# Nanobody design against an Enterobacterales zinc ribbon-containing protein

Target: MDKVAQYYRELLASLSQQLEQGERNIDTLVEDARQRLLATGDLTPAEVENVTRAVRRDLEEFARSYDESRAQDTDSVFTRMIKESLWQELADITDKTQLEWQEVFKDVNHHGVYSSGEVVGLGNLVCERCHHSLAFYTPETLPLCPECGFDQFQRRPFQ

Starting nanobody, numbered sequentially along the chain: QVQLVESGGGLVQTGGSLRLSCAASGRTFSIAIMGWFRQAPGKEREFVSSINWASGETFYANSVKGRFTISRDNAKNTVYLQMNSLKAEDTAVYYCAAVELLGGGGPPDDVKKYWGQGTQVTVSS

Backbone model:
Amino acid sequence: MDKVAQYYRELLASLSQQLEQGERNIDTLVEDARQRLLATGDLTPAEVENVTRAVRRDLEEFARSYDESRAQDTDSVFTRMIKESLWQELADITDKTQLEWQEVFKDVNHHGVYSSGEVVGLGNLVCERCHHSLAFYTPETLPLCPECGFDQFQRRPFQ
Amino acid sequence: QVQLVESGGGLVQTGGSLRLSCAASGRTFSIAIMGWFRQAPGKEREFVSSINWASGETFYANSVKGRFTISRDNAKNTVYLQMNSLKAEDTAVYYCAAVELLGGGGPPDDVKKYWGQGTQVTVSS
Repeated sequence: MDKVAQYYRELLASLSQQLEQGERNIDTLVEDARQRLLATGDLTPAEVENVTRAVRRDLEEFARSYDESRAQDTDSVFTRMIKESLWQELADITDKTQLEWQEVFKDVNHHGVYSSGEVVGLGNLVCERCHHSLAFYTPETLPLCPECGFDQFQRRPFQ
Repeated sequence: QVQLVESGGGLVQTGGSLRLSCAASGRTFSIAIMGWFRQAPGKEREFVSSINWASGETFYANSVKGRFTISRDNAKNTVYLQMNSLKAEDTAVYYCAAVELLGGGGPPDDVKKYWGQGTQVTVSS
């Protein structure tokens, strides 16, 4: 398991625990995690920024997709896939604590372009050239598009 | 600041095999992906195969699945493309590519791609 993916998983677990304990300020959660990763000395500052940005973006995607799925009580592809992933614990916490994701993400949601080489741990990403779709449920390096080799993707909702 | 050098191309008969190599040098510690593209005369460059550097996960275009195998040697910063069961349509210039994740405080656009100069593969009947 590569170092970046390992720290992604650890960061998500830490954020999940803090959310369970009542912390709701996403900037506080991310900044605490950034400082902790820097203190380990295992990652460069650039690697730390990439991991924290990836987790924040993926958590926002989780929040949106999970709230939509829960509110409609649907047996969606998204719901089935996260039960077999590292995201299951966060889903359980959301249900147990009745967490309101709009409280965590008070600002307008943003969807950016993803580039090959970045880490993605949750998302449906679509190649900007050929529209090939890749789904992620664990932290992995976003590859060059397997159909056409293009290096830019945009996020598409799971539902 | 990353240089890529391909080798191993040549002339081979249909059904034959070749192994391409691509050695990376320079600032290689930030390489996230390496891979292969090819371009036949009069056609656009097309994706062949790639490998995610840290995880070792591999990807293949449908046209080469089952015949080509990408692998890596981390100690030498080198990727290989083992090409088996070669067909006339595999004739092309094969280019090595590397994707460097530069990092920094910016948006996800901190990605730079590098290309080798290419190696000719010719498959004759």

All structures and binding changes here are computed predictions, not measurements.

## The CDR loops and the target surface

Q: Step 1 makes the nanobody mutations E57K, G104Y and G106W. Should they be avoided?

A: Yes, predicted binding drops, so the starting design remains the reference. K57 could relieve repulsion between binder E57 and target E140, but the G106 backbone hydrogen-bonds to target R53, and bulky rings may crowd this glycine-rich CDR3. The variant has no reliable pose to show the cause.

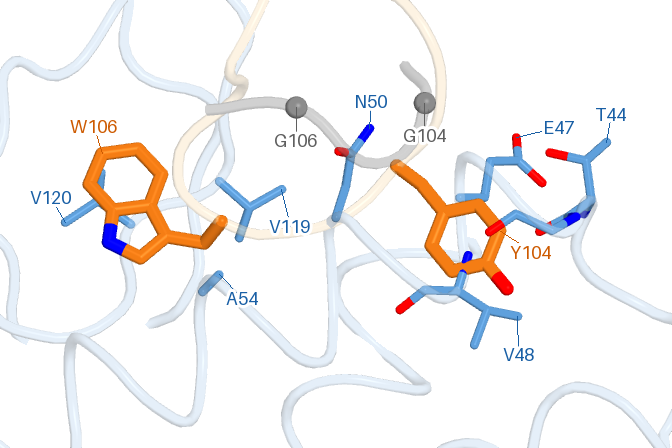
G106W and G104Y laid onto the earlier pose near target P45, E47 and N50, with old side chains gray, new ones orange and target residues blue. In every panel, a dashed line is a polar contact in that particular model; a bond that most other predictions lack is treated as absent in the text.

Q: Step 2 tries A32R, I33L and S50T. Are they worth it?

A: Probably not; binding is predicted to fall. Binder A32 rests against target G117, and I33 against target S116, P143 and L144. Arginine may be too large for that space, though the modelled placement is too uncertain to tell.

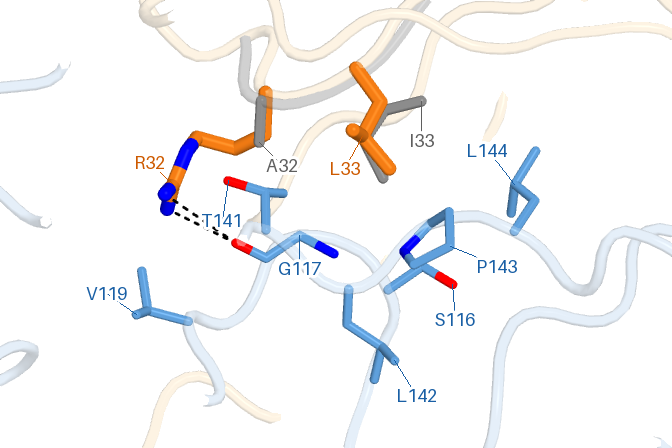
I33L and A32R near target S116, G117, P143 and L144.

Q: Step 3, true or false: relative to the reference, E57Y with D109Q would favor binding.

A: False; the pair is predicted to disfavor it. The mutations remove the binder's charge near target E140 and an aspartate with no stable partner. No dependable pose emerges, and the old contacts don't explain the loss.

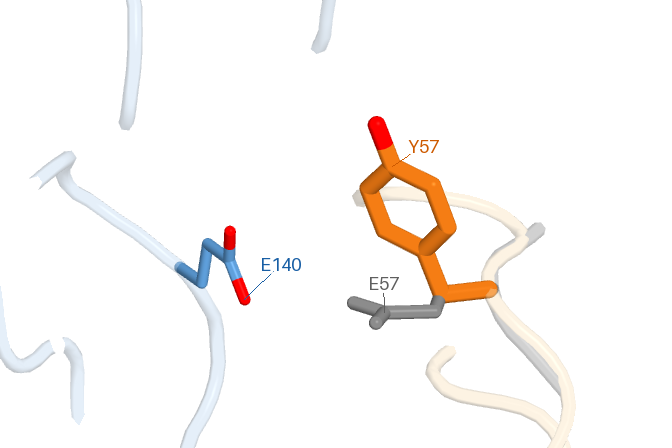
E57Y laid onto the earlier pose beside target E140.

Q: Step 4, briefly: F59L with L101N, and binding?

A: They impair it, the model predicts. Binder F59 lies against target P143, while L101 grazes target N50, G117 and E118. Aromatic rings stack well on proline, so leucine may be a poor substitute, but the new pose is unresolved.

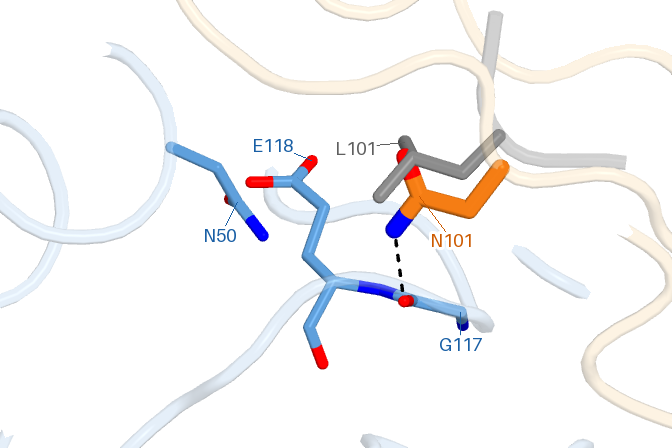
L101N near target N50, G117 and E118.

Q: Step 5 introduces A54S and P108G. Should I worry about binding?

A: No, they are expected to enhance it, and this becomes the reference. Binder S54 only brushes target D2, as alanine did, and G108 gives up proline's faint contact with target V113 and S115. These contacts don't explain the gain; glycine may let CDR3 settle more comfortably.

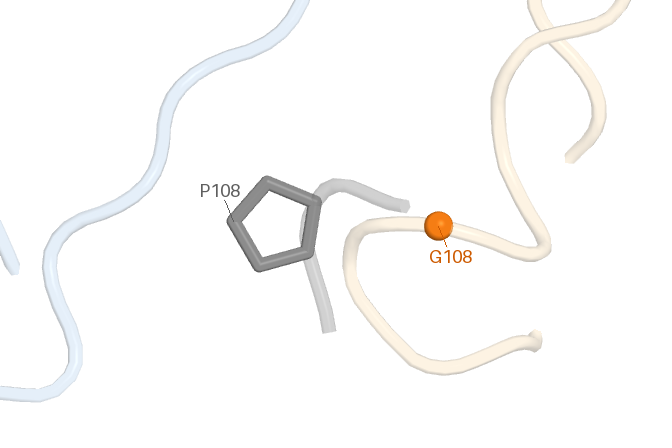
P108G, with the old binder laid onto the new pose and no target residue close enough to draw.

## Around target P143 and N50

Q: Step 6 pairs F59V with L101Y. Should this be avoided?

A: Yes, predicted binding drops sharply. In the reference, binder F59 now meets both target P143 and P146, and L101 sits against target N50. Valine probably cannot span both prolines, and tyrosine may not fit, but there is no trustworthy pose to check.

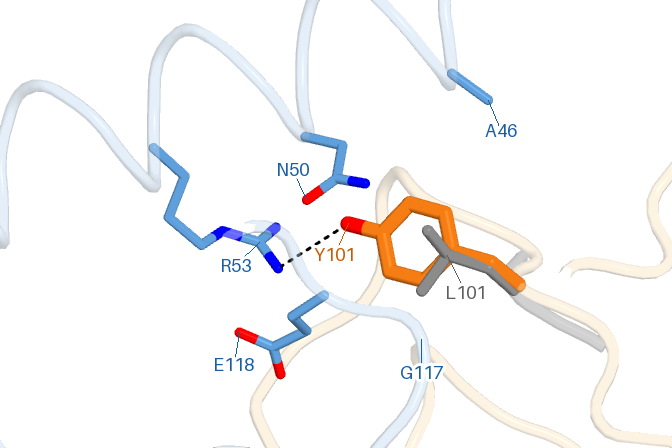
L101Y near target A46, N50, R53, G117 and E118.

Q: Step 7 combines F59L, L101F and G105F. Are they worth making?

A: Probably not; a large fall in binding is predicted, again without a settled pose. The binder loses its ring at 59 and gains rings at 101 and at 105, where glycine skims target R53. Positions 59 and 101 have always changed together, so their effects cannot be separated.

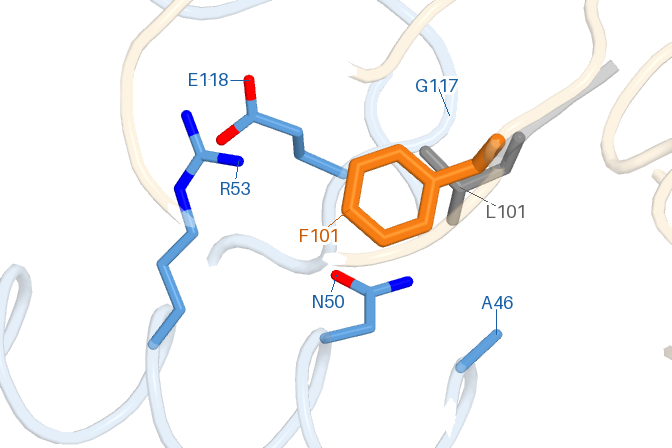
L101F near target A46, N50, R53, G117 and E118.

## The target's N-terminus and the T141 to L144 stretch

Q: Step 8, true or false: F29S, S54P and D110G would favor binding.

A: True, by prediction, and all three enter the reference. Binder P54 nestles against target D2, which serine hardly reached, while positions 29 and 110 have no lasting contact before or after. Binder N52 also gains contact with target P143, and the P107 backbone hydrogen-bonds to target R53. Proline may steady CDR2, though the credit belongs to the set.

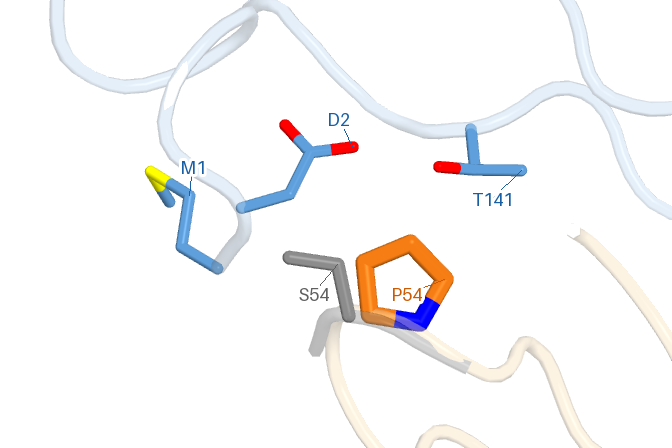
S54P near target M1, D2 and T141.

Q: Step 9, briefly: I33N with G108L, and binding?

A: Predicted binding weakens. Binder N33 hydrogen-bonds to the backbone of target L142 and still touches P143 and L144, but loses S116. L108 finds no partner, and binder P107 lets go of target R53. The new bond may not repay the cost of burying a polar group.

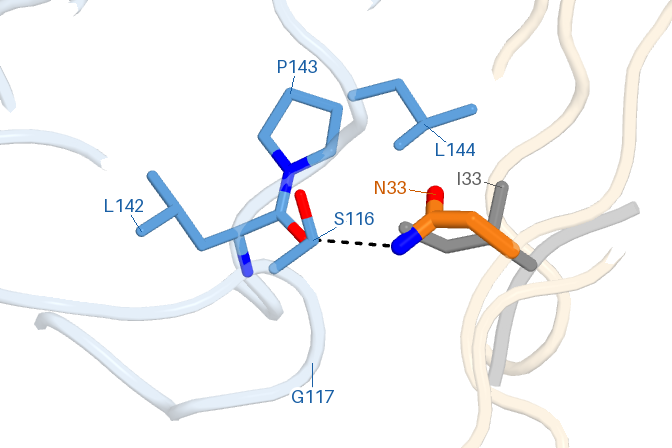
I33N near target S116, L142, P143 and L144.

Q: Step 10 brings N52D and D109G. Should I worry about binding?

A: Yes, it is predicted to worsen greatly, with no reliable pose. Binder N52 hydrogen-bonds to the backbone of target T141, and aspartate lacks its donor amide. Binder D109 by now forms a salt bridge with target R53, which glycine cannot make. Either loss could matter.

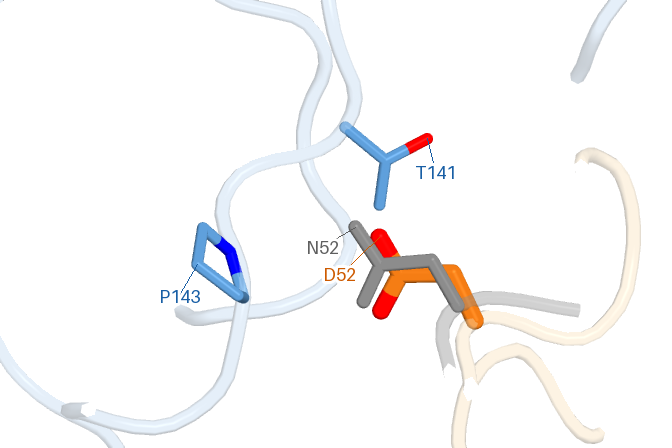
N52D near target T141 and P143.

## CDR3 and its neighbors across the interface

Q: Step 11 makes N52D, F59G and P107F. Should they be avoided?

A: Yes, computed binding drops steeply. The mutations replace the binder's amide at target T141, its ring on target P143 and its proline against target R53 and R57. The model cannot place the variant with confidence, so none can be singled out.

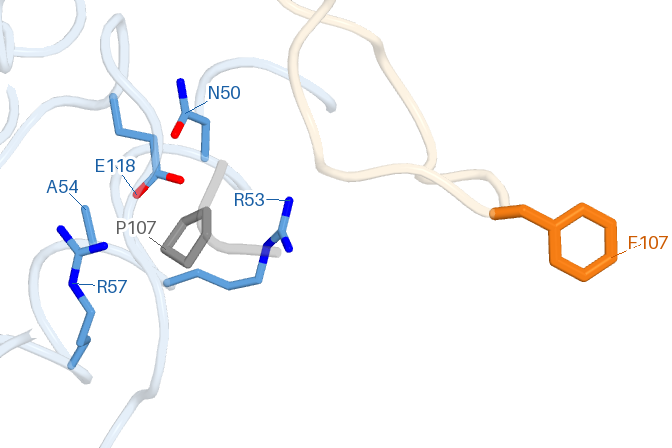
P107F laid onto the earlier pose near target N50, R53 and R57.

Q: Step 12 tries I33Y, E57N and V111H. Are they worth it?

A: Probably not; binding is predicted to fall a long way. Tyrosine may overfill binder I33's spot by target P143 and L144, and histidine replaces the compact valine on target S115. Any relief from neutralizing binder E57 is not enough, and the pose is uncertain.

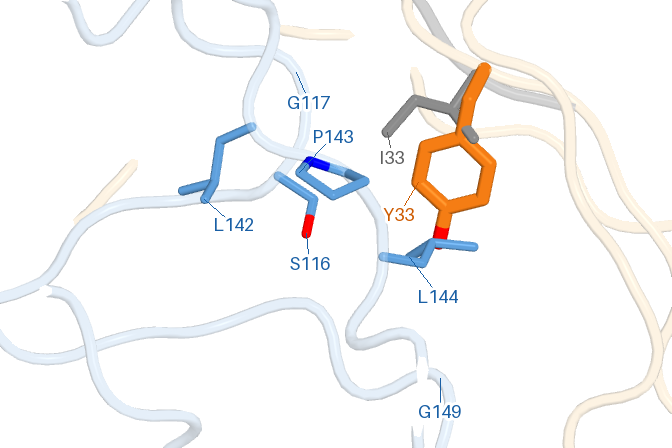
I33Y laid onto the earlier pose near target S116, P143 and L144.

Q: Step 13, true or false: N52E, P107F and G108R would favor binding.

A: False; the model expects them to disfavor it. Binder E52 still touches target T141 but loses the hydrogen bond, and neither F107 nor R108 holds a contact. The pose shifts, so binder S30 bonds to target T44 and I33 reaches target G117 and T141. However, binder V99 leaves target L144, and the salt bridge from D109 breaks.

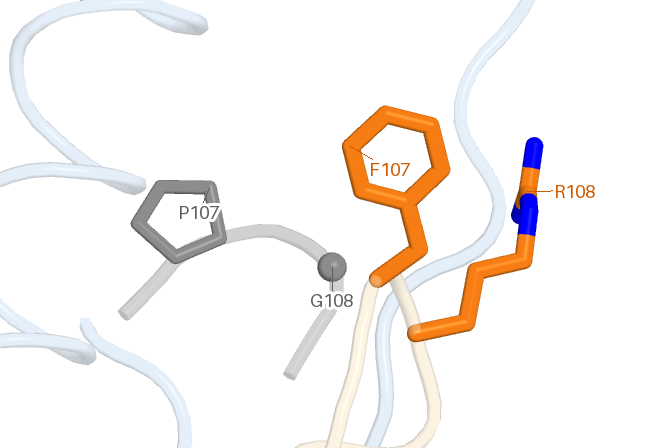
P107F and G108R, with the old binder laid onto the new pose and no target residue close enough to draw.

Q: Step 14, briefly: V99I with G103V, and binding?

A: They greatly improve predicted binding, giving a new reference. Binder I99 keeps target L144 and adds S116, while V103 meets target P45 and A46 where glycine had no steady contact. The pose shifts, costing the binder's hydrogen bond from P107 and salt bridge from D109 to target R53, plus V111's contact with target S115. Binder S30 and I33 gain the same contacts as in step 13, so the added nonpolar packing is the likelier source of the improvement.

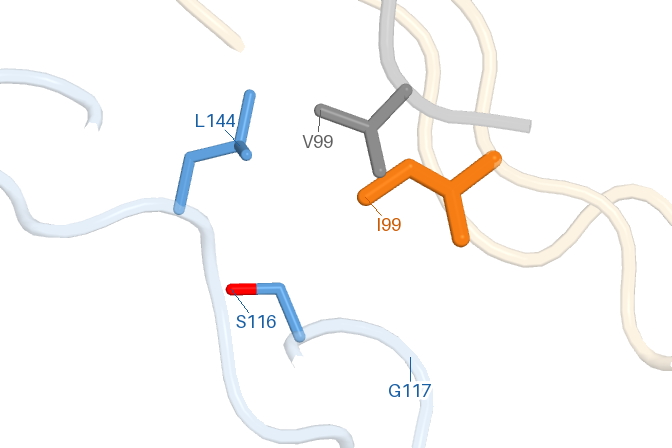
V99I near target S116, G117 and L144.

Q: Step 15 introduces I33P and P107L. Should I worry about binding?

A: Yes, it is predicted to become much worse. Binder P33 loses target P143, and L107 only grazes target R57, whereas proline lay against R53, R57 and H111. Binder F47 also loses target L144 and P146, and G108 its backbone bond to target E118. New contacts from binder S50 and W53 evidently fail to compensate.

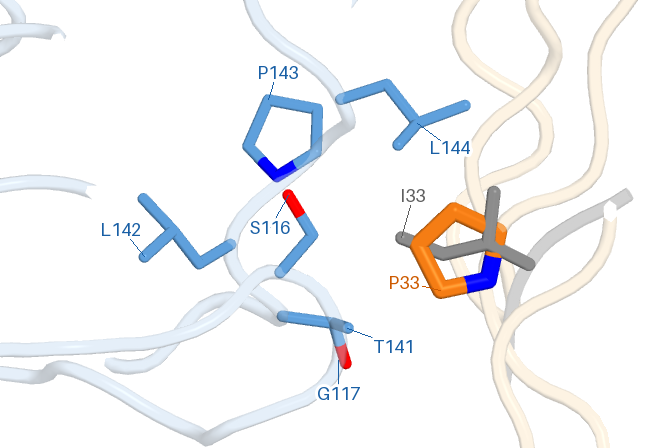
I33P near target S116, G117, T141, P143 and L144.

## The whole interface

The best design comes from step 14. It carries F29S, A54P, V99I, G103V, P108G and D110G, and is predicted to bind far better than the start.

Final sequence: QVQLVESGGGLVQTGGSLRLSCAASGRTSSIAIMGWFRQAPGKEREFVSSINWPSGETFYANSVKGRFTISRDNAKNTVYLQMNSLKAEDTAVYYCAAIELLVGGGPGDGVKKYWGQGTQVTVSS

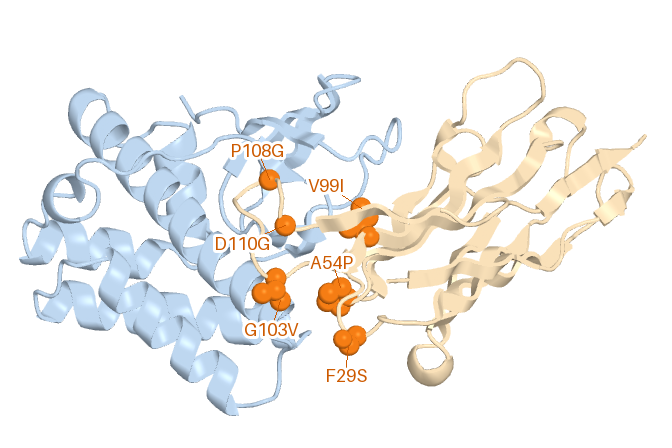
The final complex, with the target pale blue, the binder pale orange and side chains that differ from the start as orange spheres.

## What this target wants

The predictions favor nonpolar cover over target P143, L144 and P146, supplied by binder I33, F37, F47, F59 and I99. Medium aliphatic side chains suit the nearby helix, with binder V103 on target P45 and A46, and L101 on target E47 and N50. They also favor binder prolines at 54, against target D2 and V4, and at 107, against target R53, R57 and H111.

For polar contacts, the favored design keeps binder N52 bonded to the target T141 backbone, S30 to target T44, and K113 paired with target D151. Binder glycines 104, 105 and 108 offer backbone hydrogen bonds to target E49, R53, S115 and E118.

The predictions disfavor aromatic rings along binder 101 and 104 to 107, acids at 52, smaller residues at 59 and replacements for I33. Removing E57's charge never rescues a variant, despite its closeness to target E140. Every mutation was tried in combination, so these preferences are inferences from groups of changes.